Student: The target is the flagellar protein FliT from Paenibacillus: MSLSNNGKDWVAEWLMQLKDYYLEILKEPSFEAYERVSSHINKCYEELAIYSIGPEHKTELQEIQRYHHQLIDIIQFEQSQLRNKMDLLDRKQAANNQYQRYQASQESFFLDRKQ

The starting binder is a nanobody: QVQLVESGGGLVQAGGSLRLSCAASGRTSSLRVVGWFRQAPGKEREIVGAIRLRSGKTYYADSVRGRVTISRDYAQNTVYLQMNSLKPEDTAVYYCAAAPFFNPRRFFRESKYDYWGQGTQVTVSS

A model of the two together, with the target as the first chain:
């Protein structure tokens, strides 16, 4: 047990590690990049919740909050792009299904007359 | 996915010095900490010290404080353990270990390290 210097030192270590994960994601941002380290980010937040974070950490907290908001914006943009792509595919599928029903109806009409 | 290889072990007289190396290969960019451990015959493996790869901050067991220094090269693919004023009690197999996550309260536990080298023997004669 060699880490009991004071709680302030442990807070700084957790914040440094948390910042490093955000910076790693933001280097080449994507949802996959976030997923690779999300469990580690969650663990950092869980450990930080144990402490009262003093005002000497205000600047680093603000920096981390800024990175967090950047990440959220990127993920929301990716989700929006995915929704637009899925909506387009749905519209194309609906049009294709209607065309197929139209063609099937014409084929059925002709078959009935031959019968 | 990460391989670690120790080198630099050998026989040295008491009072002497050795520098051990830990070369890392594979997906090393995810690593956050390297720890040095040792295991003397008939004893459990114990921490010697650790280095945070991003900050360079180092941590040492009380039993070796002041006699060892952990450092890394510029590329951070190799970590060194410089041992000075060696004693016969330092005779052990020395291992480097690495992890993608640093726990400042538990880093001395071998269970916190995902990757391990095969070890290098250090023998200190009187």
């Amino acid at each position: 047990m060699s880490l009991s210097n004071n709680g302030k030192d442990w807070v700084a270590e957790w914040l440094m590690q948390l910042k490093d994960y955000y910076l790693e994601i933001l280097k080449e941002p994507s949802f996959e990049a976030y997923e690779r380290v999300s469990s580690h980010i969650n663990k950092c937040y869980e450990e930080l919740a144990i402490y009262s974070i003093g005002p000497e950490h205000k600047t680093e907290l603000q920096e981390i909050q800024r990175y967090h908001h950047q990440l959220i914006d990127i993920i929301q943009f990716e989700q929006s792009q995915l929704r637009n792509k899925m909506d387009l595919l749905d519209r194309k599928q609906a049009a294709n299904n209607q065309y197929q029903r139209y063609q099937a109806s014409q084929e059925s009409f002709f078959l009935d007359r031959k019968q | 996915q990460v391989q670690l290889v120790e080198s630099g072990g050998g026989l040295v007289q008491a009072g002497g010095s050795l520098r051990l190396s830990c070369a890392a290969s594979g997906r090393t960019s995810s690593l956050r900490v390297v720890g040095w451990f040792r295991q003397a015959p008939g004893k459990e493996r114990e921490i010697v010290g650790a280095i945070r790869l991003r900050s360079g901050k180092t941590y040492y067991a009380d039993s070796v404080r002041g006699r060892v220094t952990i450092s890394r090269d510029y590329a951070q693919n190799t970590v060194y353990l410089q041992m000075n004023s060696l004693k016969p009690e330092d005779t052990a197999v020395y291992y480097c270990a690495a992890a993608p996550f640093f726990n400042p309260r538990r880093f001395f536990r071998e269970s916190k390290y995902d990757y391990w080298g095969q070890g290098t023997q250090v023998t200190v004669s009187s």

How does it sit on the target?

Tutor: Every structure and binding effect here is a computational prediction, not a measurement. Residues are numbered sequentially along each chain, with no antibody scheme.

The nanobody lies against a mostly helical surface. In CDR3, F101 nestles among target W14, Q17, Y21, H40, K43 and C44, while N103, P104 and R105 together cover target W10 and W14. The backbones of binder P100 and F102 hydrogen-bond to target Y21 and Q17, respectively. CDR1 and CDR2 add salt bridges, from R32 and R54 to target E24 and from R52 and K57 to target E13.

Student: Call the best design so far the template. What does S30P in CDR1 do to it?

Tutor: It is predicted to be deleterious. Binder S30 has no stable contact with the target, and the variant cannot be placed reliably, so contacts don't explain this. Proline may restrict the loop's shape.

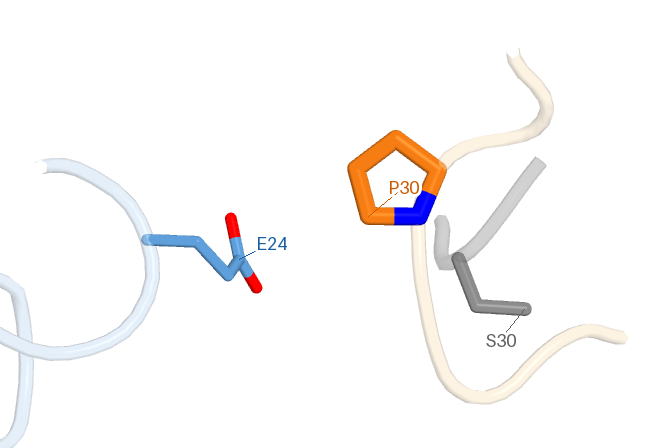
S30P near target E24, with the old side chain gray, the new one orange and the target blue. Here and below, any dashes link polar atoms that lie close in one sampled model; some don't hold up in repeat predictions, and the text doesn't count them.

Student: What about R52L in CDR2 with F101Y in CDR3?

Tutor: The predicted effect is negative. Leucine cannot keep the salt bridge to target E13, and tyrosine brings a hydroxyl into the closely surrounded site of binder F101. No dependable pose emerges, and either change could be responsible.

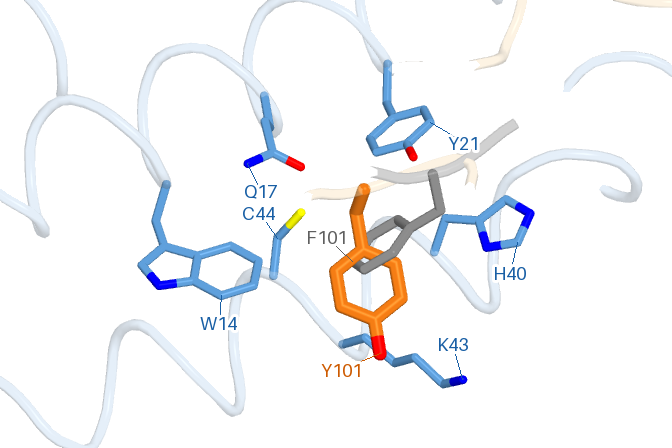
F101Y among target W14, Q17, Y21, H40, K43 and C44.

Student: And R32L in CDR1 with F102Y in CDR3?

Tutor: This pair is predicted to be deleterious too. Binder R32 rests on target Y21 and pairs with target E24, a charge interaction leucine cannot make. Binder F102 bonds to target Q17 through its backbone, which tyrosine could in principle preserve. The variant's placement is uncertain, and the two effects can't be separated.

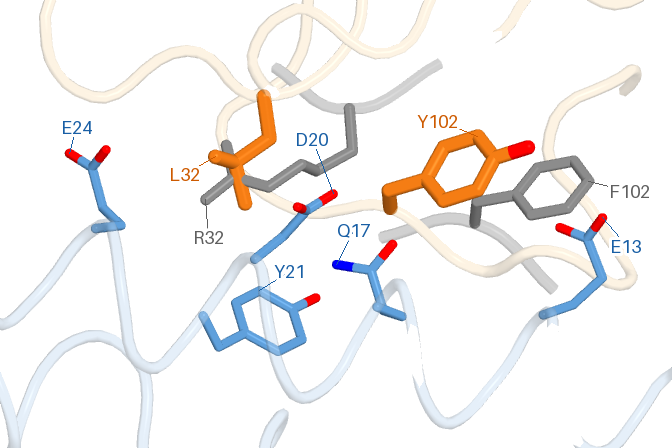
R32L and F102Y with target E13, Q17, D20, Y21 and E24.

Student: How does K57Y in CDR2 fare with N103W in CDR3?

Tutor: The predicted effect is positive, and both changes enter the template. Binder position 57 trades its salt bridge with target E13 for packing against target M16. Where N103 touched only target W14, the larger W103 also reaches target K43 and E47. The nanobody shifts, and its R105 gains a hydrogen bond to target Y51. Broader aromatic packing plausibly helps, though neither change can take the credit alone.

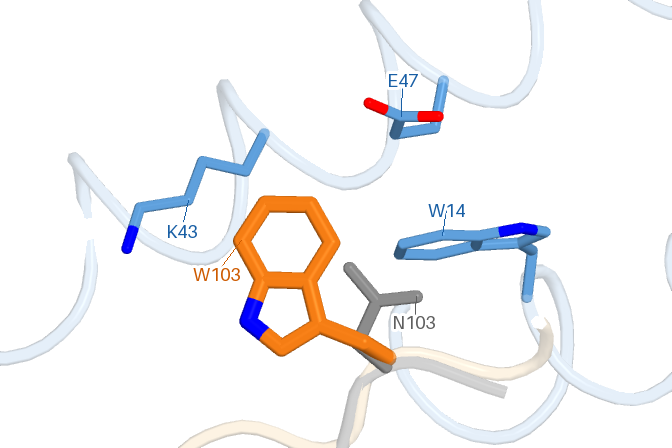
N103W with target W14, K43 and E47.

Student: What happens with F102I and F108T, both in CDR3?

Tutor: They are predicted to be strongly deleterious. In the template, F102 makes its backbone bond to target Q17, and F108 lies against target M1. The variant has no trustworthy pose. One or both rings may support the loop's shape, or the branched replacements may strain it.

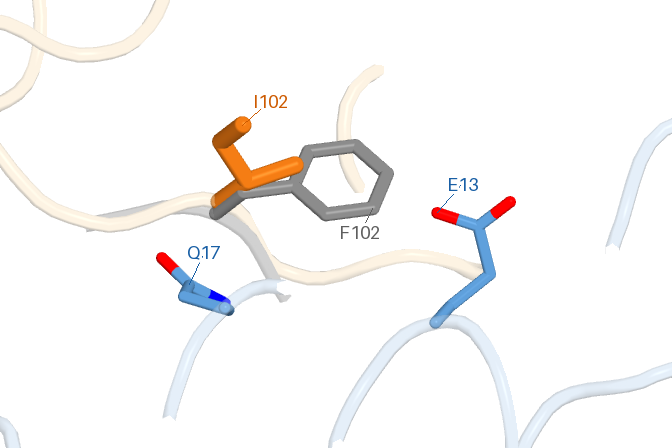
F102I with target E13 and Q17.

Student: And R54K in CDR2?

Tutor: It is predicted to be neutral, so the template keeps arginine. R54 leans on target D20, whereas lysine only grazes it. Keeping a long, positive side chain may be enough here.

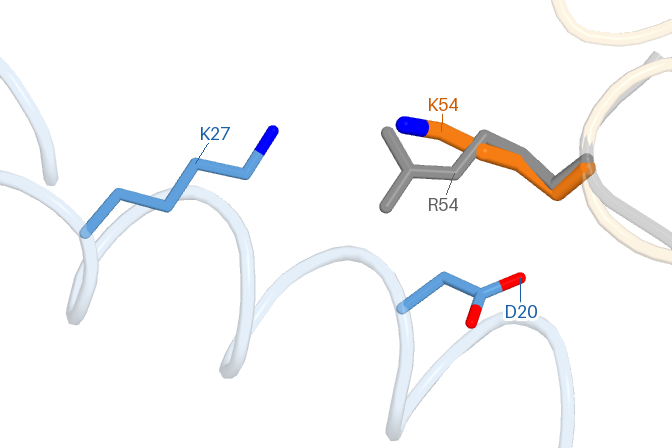
R54K with target D20 and K27.

Student: What does R105W in CDR3 do?

Tutor: Its predicted effect is negative. Arginine lies against target W10 and hydrogen-bonds to target Y51. A rigid, bulky indole may be unable to do both, but the variant's pose is too uncertain to tell.

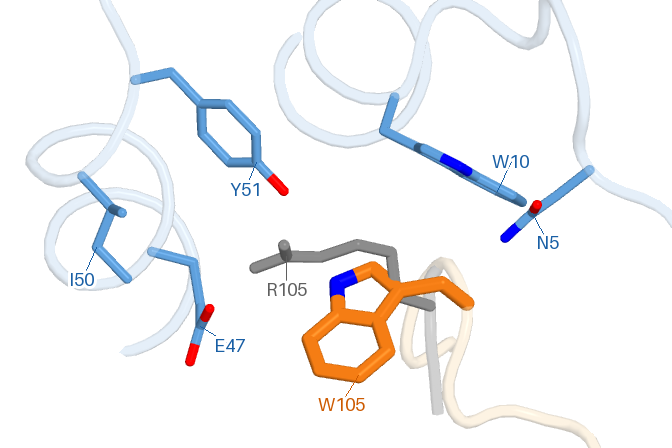
R105W with target N5, W10, E47, I50 and Y51.

Student: How about R52N in CDR2?

Tutor: The prediction is neutral, and R52 stays. Its salt bridge and its hydrogen bond to the backbone of target E13 give way to an asparagine hydrogen bond with that residue. Elsewhere, binder R54 gains a salt bridge to target D20 and binder F107 meets target W10, while binder Y57 leaves target M16. These gains and losses may cancel.

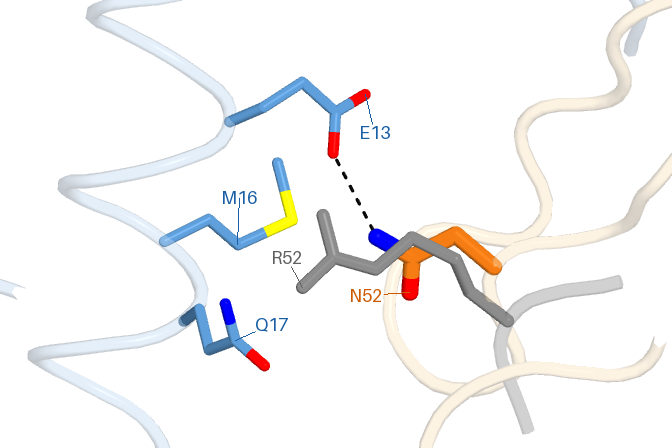
R52N with target E13, M16 and Q17.

Student: And R105Y in CDR3?

Tutor: It is predicted to be deleterious. Tyrosine still covers target W10 but loses the hydrogen bond to target Y51, suggesting that this bond matters. New hydrogen bonds from binder D62 to target S2 and S4, and packing of binder F107 against target W10, apparently don't compensate.

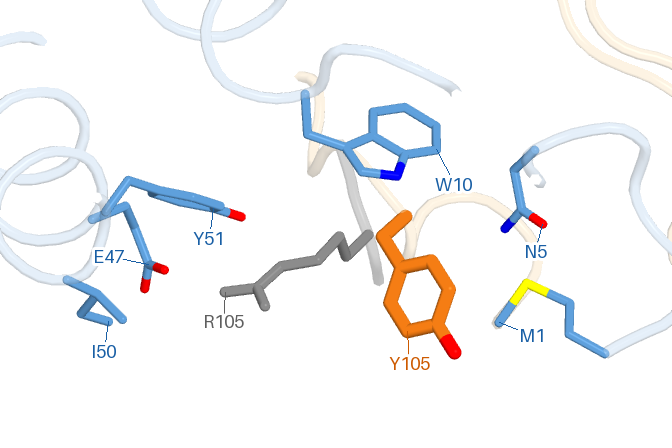
R105Y with target residues including W10, E47, I50 and Y51.

Student: What about the trial combining F101Q and P104Y in CDR3?

Tutor: The predicted effect is strongly negative. Binder F101 fills the site between target W14, Y21 and their neighbors, and binder P104 fits against target W10, E13 and W14. The variant finds no convincing pose. Glutamine gives up an aromatic surface, and tyrosine replaces a compact ring that constrains the backbone, so either could disrupt this core.

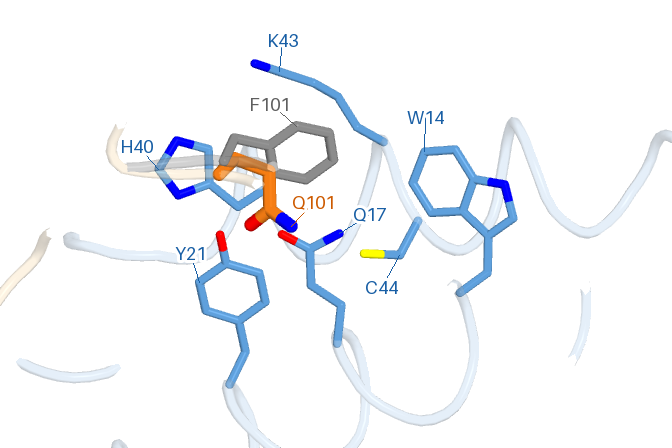
F101Q laid onto the earlier design's pose, among target W14, Q17, Y21, H40, K43 and C44.

Student: And R106K with F108W, also in CDR3?

Tutor: Together they are predicted to be neutral, and neither is kept. Lysine loses the salt bridge that R106 makes with target E47, while tryptophan keeps the contact with target M1 and adds target L3. The effects may offset each other, or both may be small.

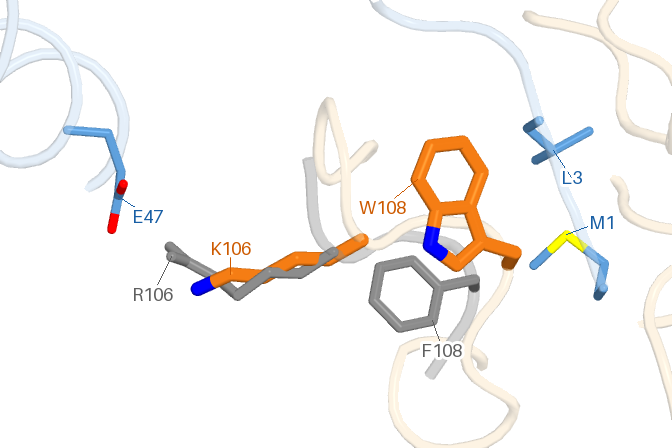
F108W and R106K with target M1, L3 and E47.

Student: What does R105Q in CDR3 do?

Tutor: It is predicted to be beneficial and joins the template. Glutamine keeps both the packing against target W10 and the hydrogen bond to target Y51, so the contacts alone don't explain the gain. Taken with the tryptophan and tyrosine trials, it suggests that the site prefers a slim, flexible polar side chain and needs no positive charge.

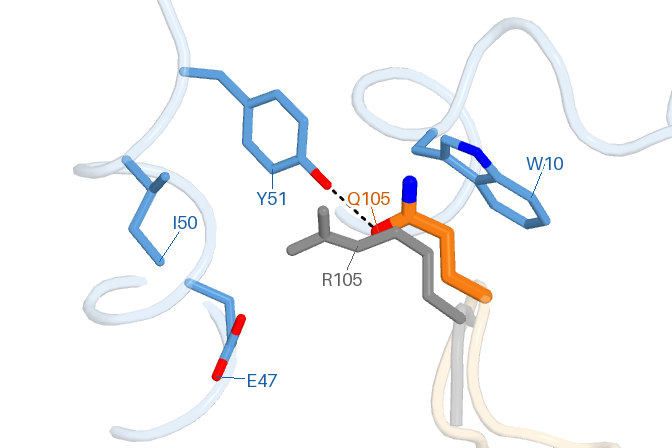
R105Q with target W10, E47, I50 and Y51.

Student: How does R52V in CDR2 fare?

Tutor: The predicted effect is neutral, leaving the template unchanged. Valine gives up arginine's bonds to target E13 and just brushes target M16. Binder S55 takes over the packing against M16, binder Y57 moves from there to target E13, and binder Y59 meets target K8. As with asparagine, other residues seem able to cover for the lost salt bridge.

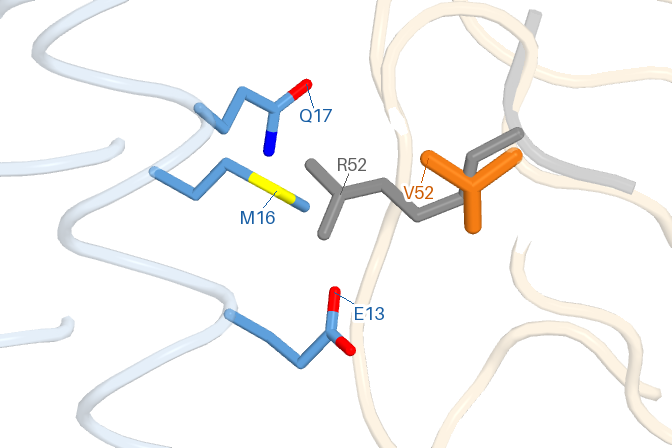
R52V with target E13, M16 and Q17.

Student: And F107S in CDR3?

Tutor: That change is predicted to be strongly deleterious. Phenylalanine only skims target W10, and serine only skims target L3, so direct contact hardly accounts for it. However, binder Y57 moves from target M16 to target K8, and binder Y59 meets target W10. This rearrangement suggests that the ring helps organize the nanobody's own loops.

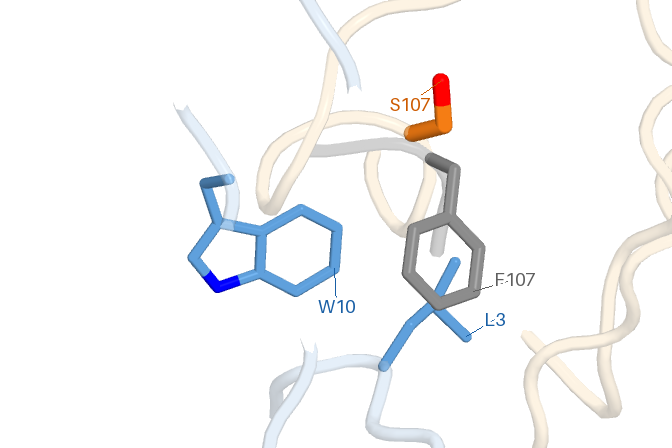
F107S with target L3 and W10.

Student: What about R32Y in CDR1?

Tutor: The predicted effect is strongly positive, so the template takes it. Arginine's salt bridge to target E24 goes, but tyrosine keeps the contact with target Y21, spreads onto target Q17 and D20, and hydrogen-bonds to that aspartate. The pose shifts: binder R52 now lies against target M16 and bonds to target Q17, binder R54 reaches target L23, and binder R106 loses its salt bridge to target E47.

A broad ring with a polar tip seems to suit this partly aromatic, partly polar patch. Leucine offers neither feature, although its trial included a second change.

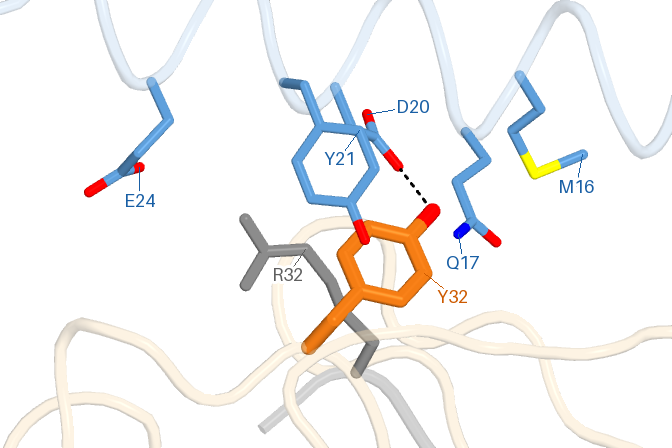
R32Y with target M16, Q17, D20, Y21 and E24.

Student: And Y59V in CDR2?

Tutor: It is predicted to be deleterious, so Y59 stays. Tyrosine both rests on target E13 and hydrogen-bonds to it, whereas the short, nonpolar valine contacts target L3 instead. Binder Y57 picks up a bond to target E13, but binder R52 loses its bond to target Q17. Tyrosine's reach and hydroxyl probably help hold this polar network together.

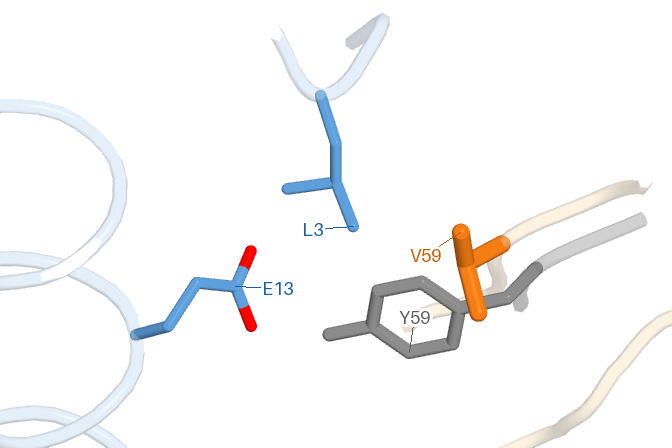
Y59V with target L3 and E13.

Student: Which design comes out best overall?

Tutor: The one carrying R32Y, K57Y, N103W and R105Q. It is predicted to bind far better than the start, with moderate confidence in its modelled interface. Its sequence is: QVQLVESGGGLVQAGGSLRLSCAASGRTSSLYVVGWFRQAPGKEREIVGAIRLRSGYTYYADSVRGRVTISRDYAQNTVYLQMNSLKPEDTAVYYCAAAPFFWPQRFFRESKYDYWGQGTQVTVSS

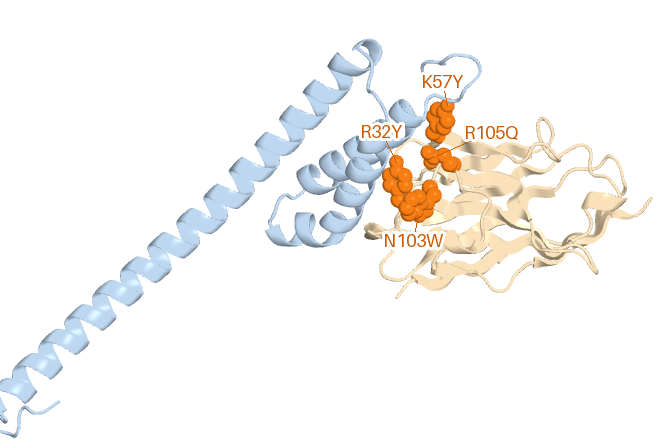
The whole final complex, with the target pale blue, the binder pale orange and the side chains that differ from the start as orange spheres.

Student: So what does this target want from a binder?

Tutor: The predictions favor a CDR3 core with phenylalanine at 101 between target W14 and Y21, compact proline at 104 against target W10 and W14, and backbone hydrogen bonds from 100 and 102. Around it they favor tyrosines that both pack and hydrogen-bond, at 32 for target D20 and at 59 for target E13. The aromatic pair Y57 and W103 is favored jointly, as is a flexible, polar glutamine at 105 that reaches target Y51. Binder position 52 tolerates asparagine or valine, and 54 tolerates lysine.

They disfavor aromatic rings at 105, proline at 30, valine at 59 and especially serine in place of F107, however little that ring touches the target. Replacing F101, F102 or P104 also looks risky, though that evidence comes only from paired changes.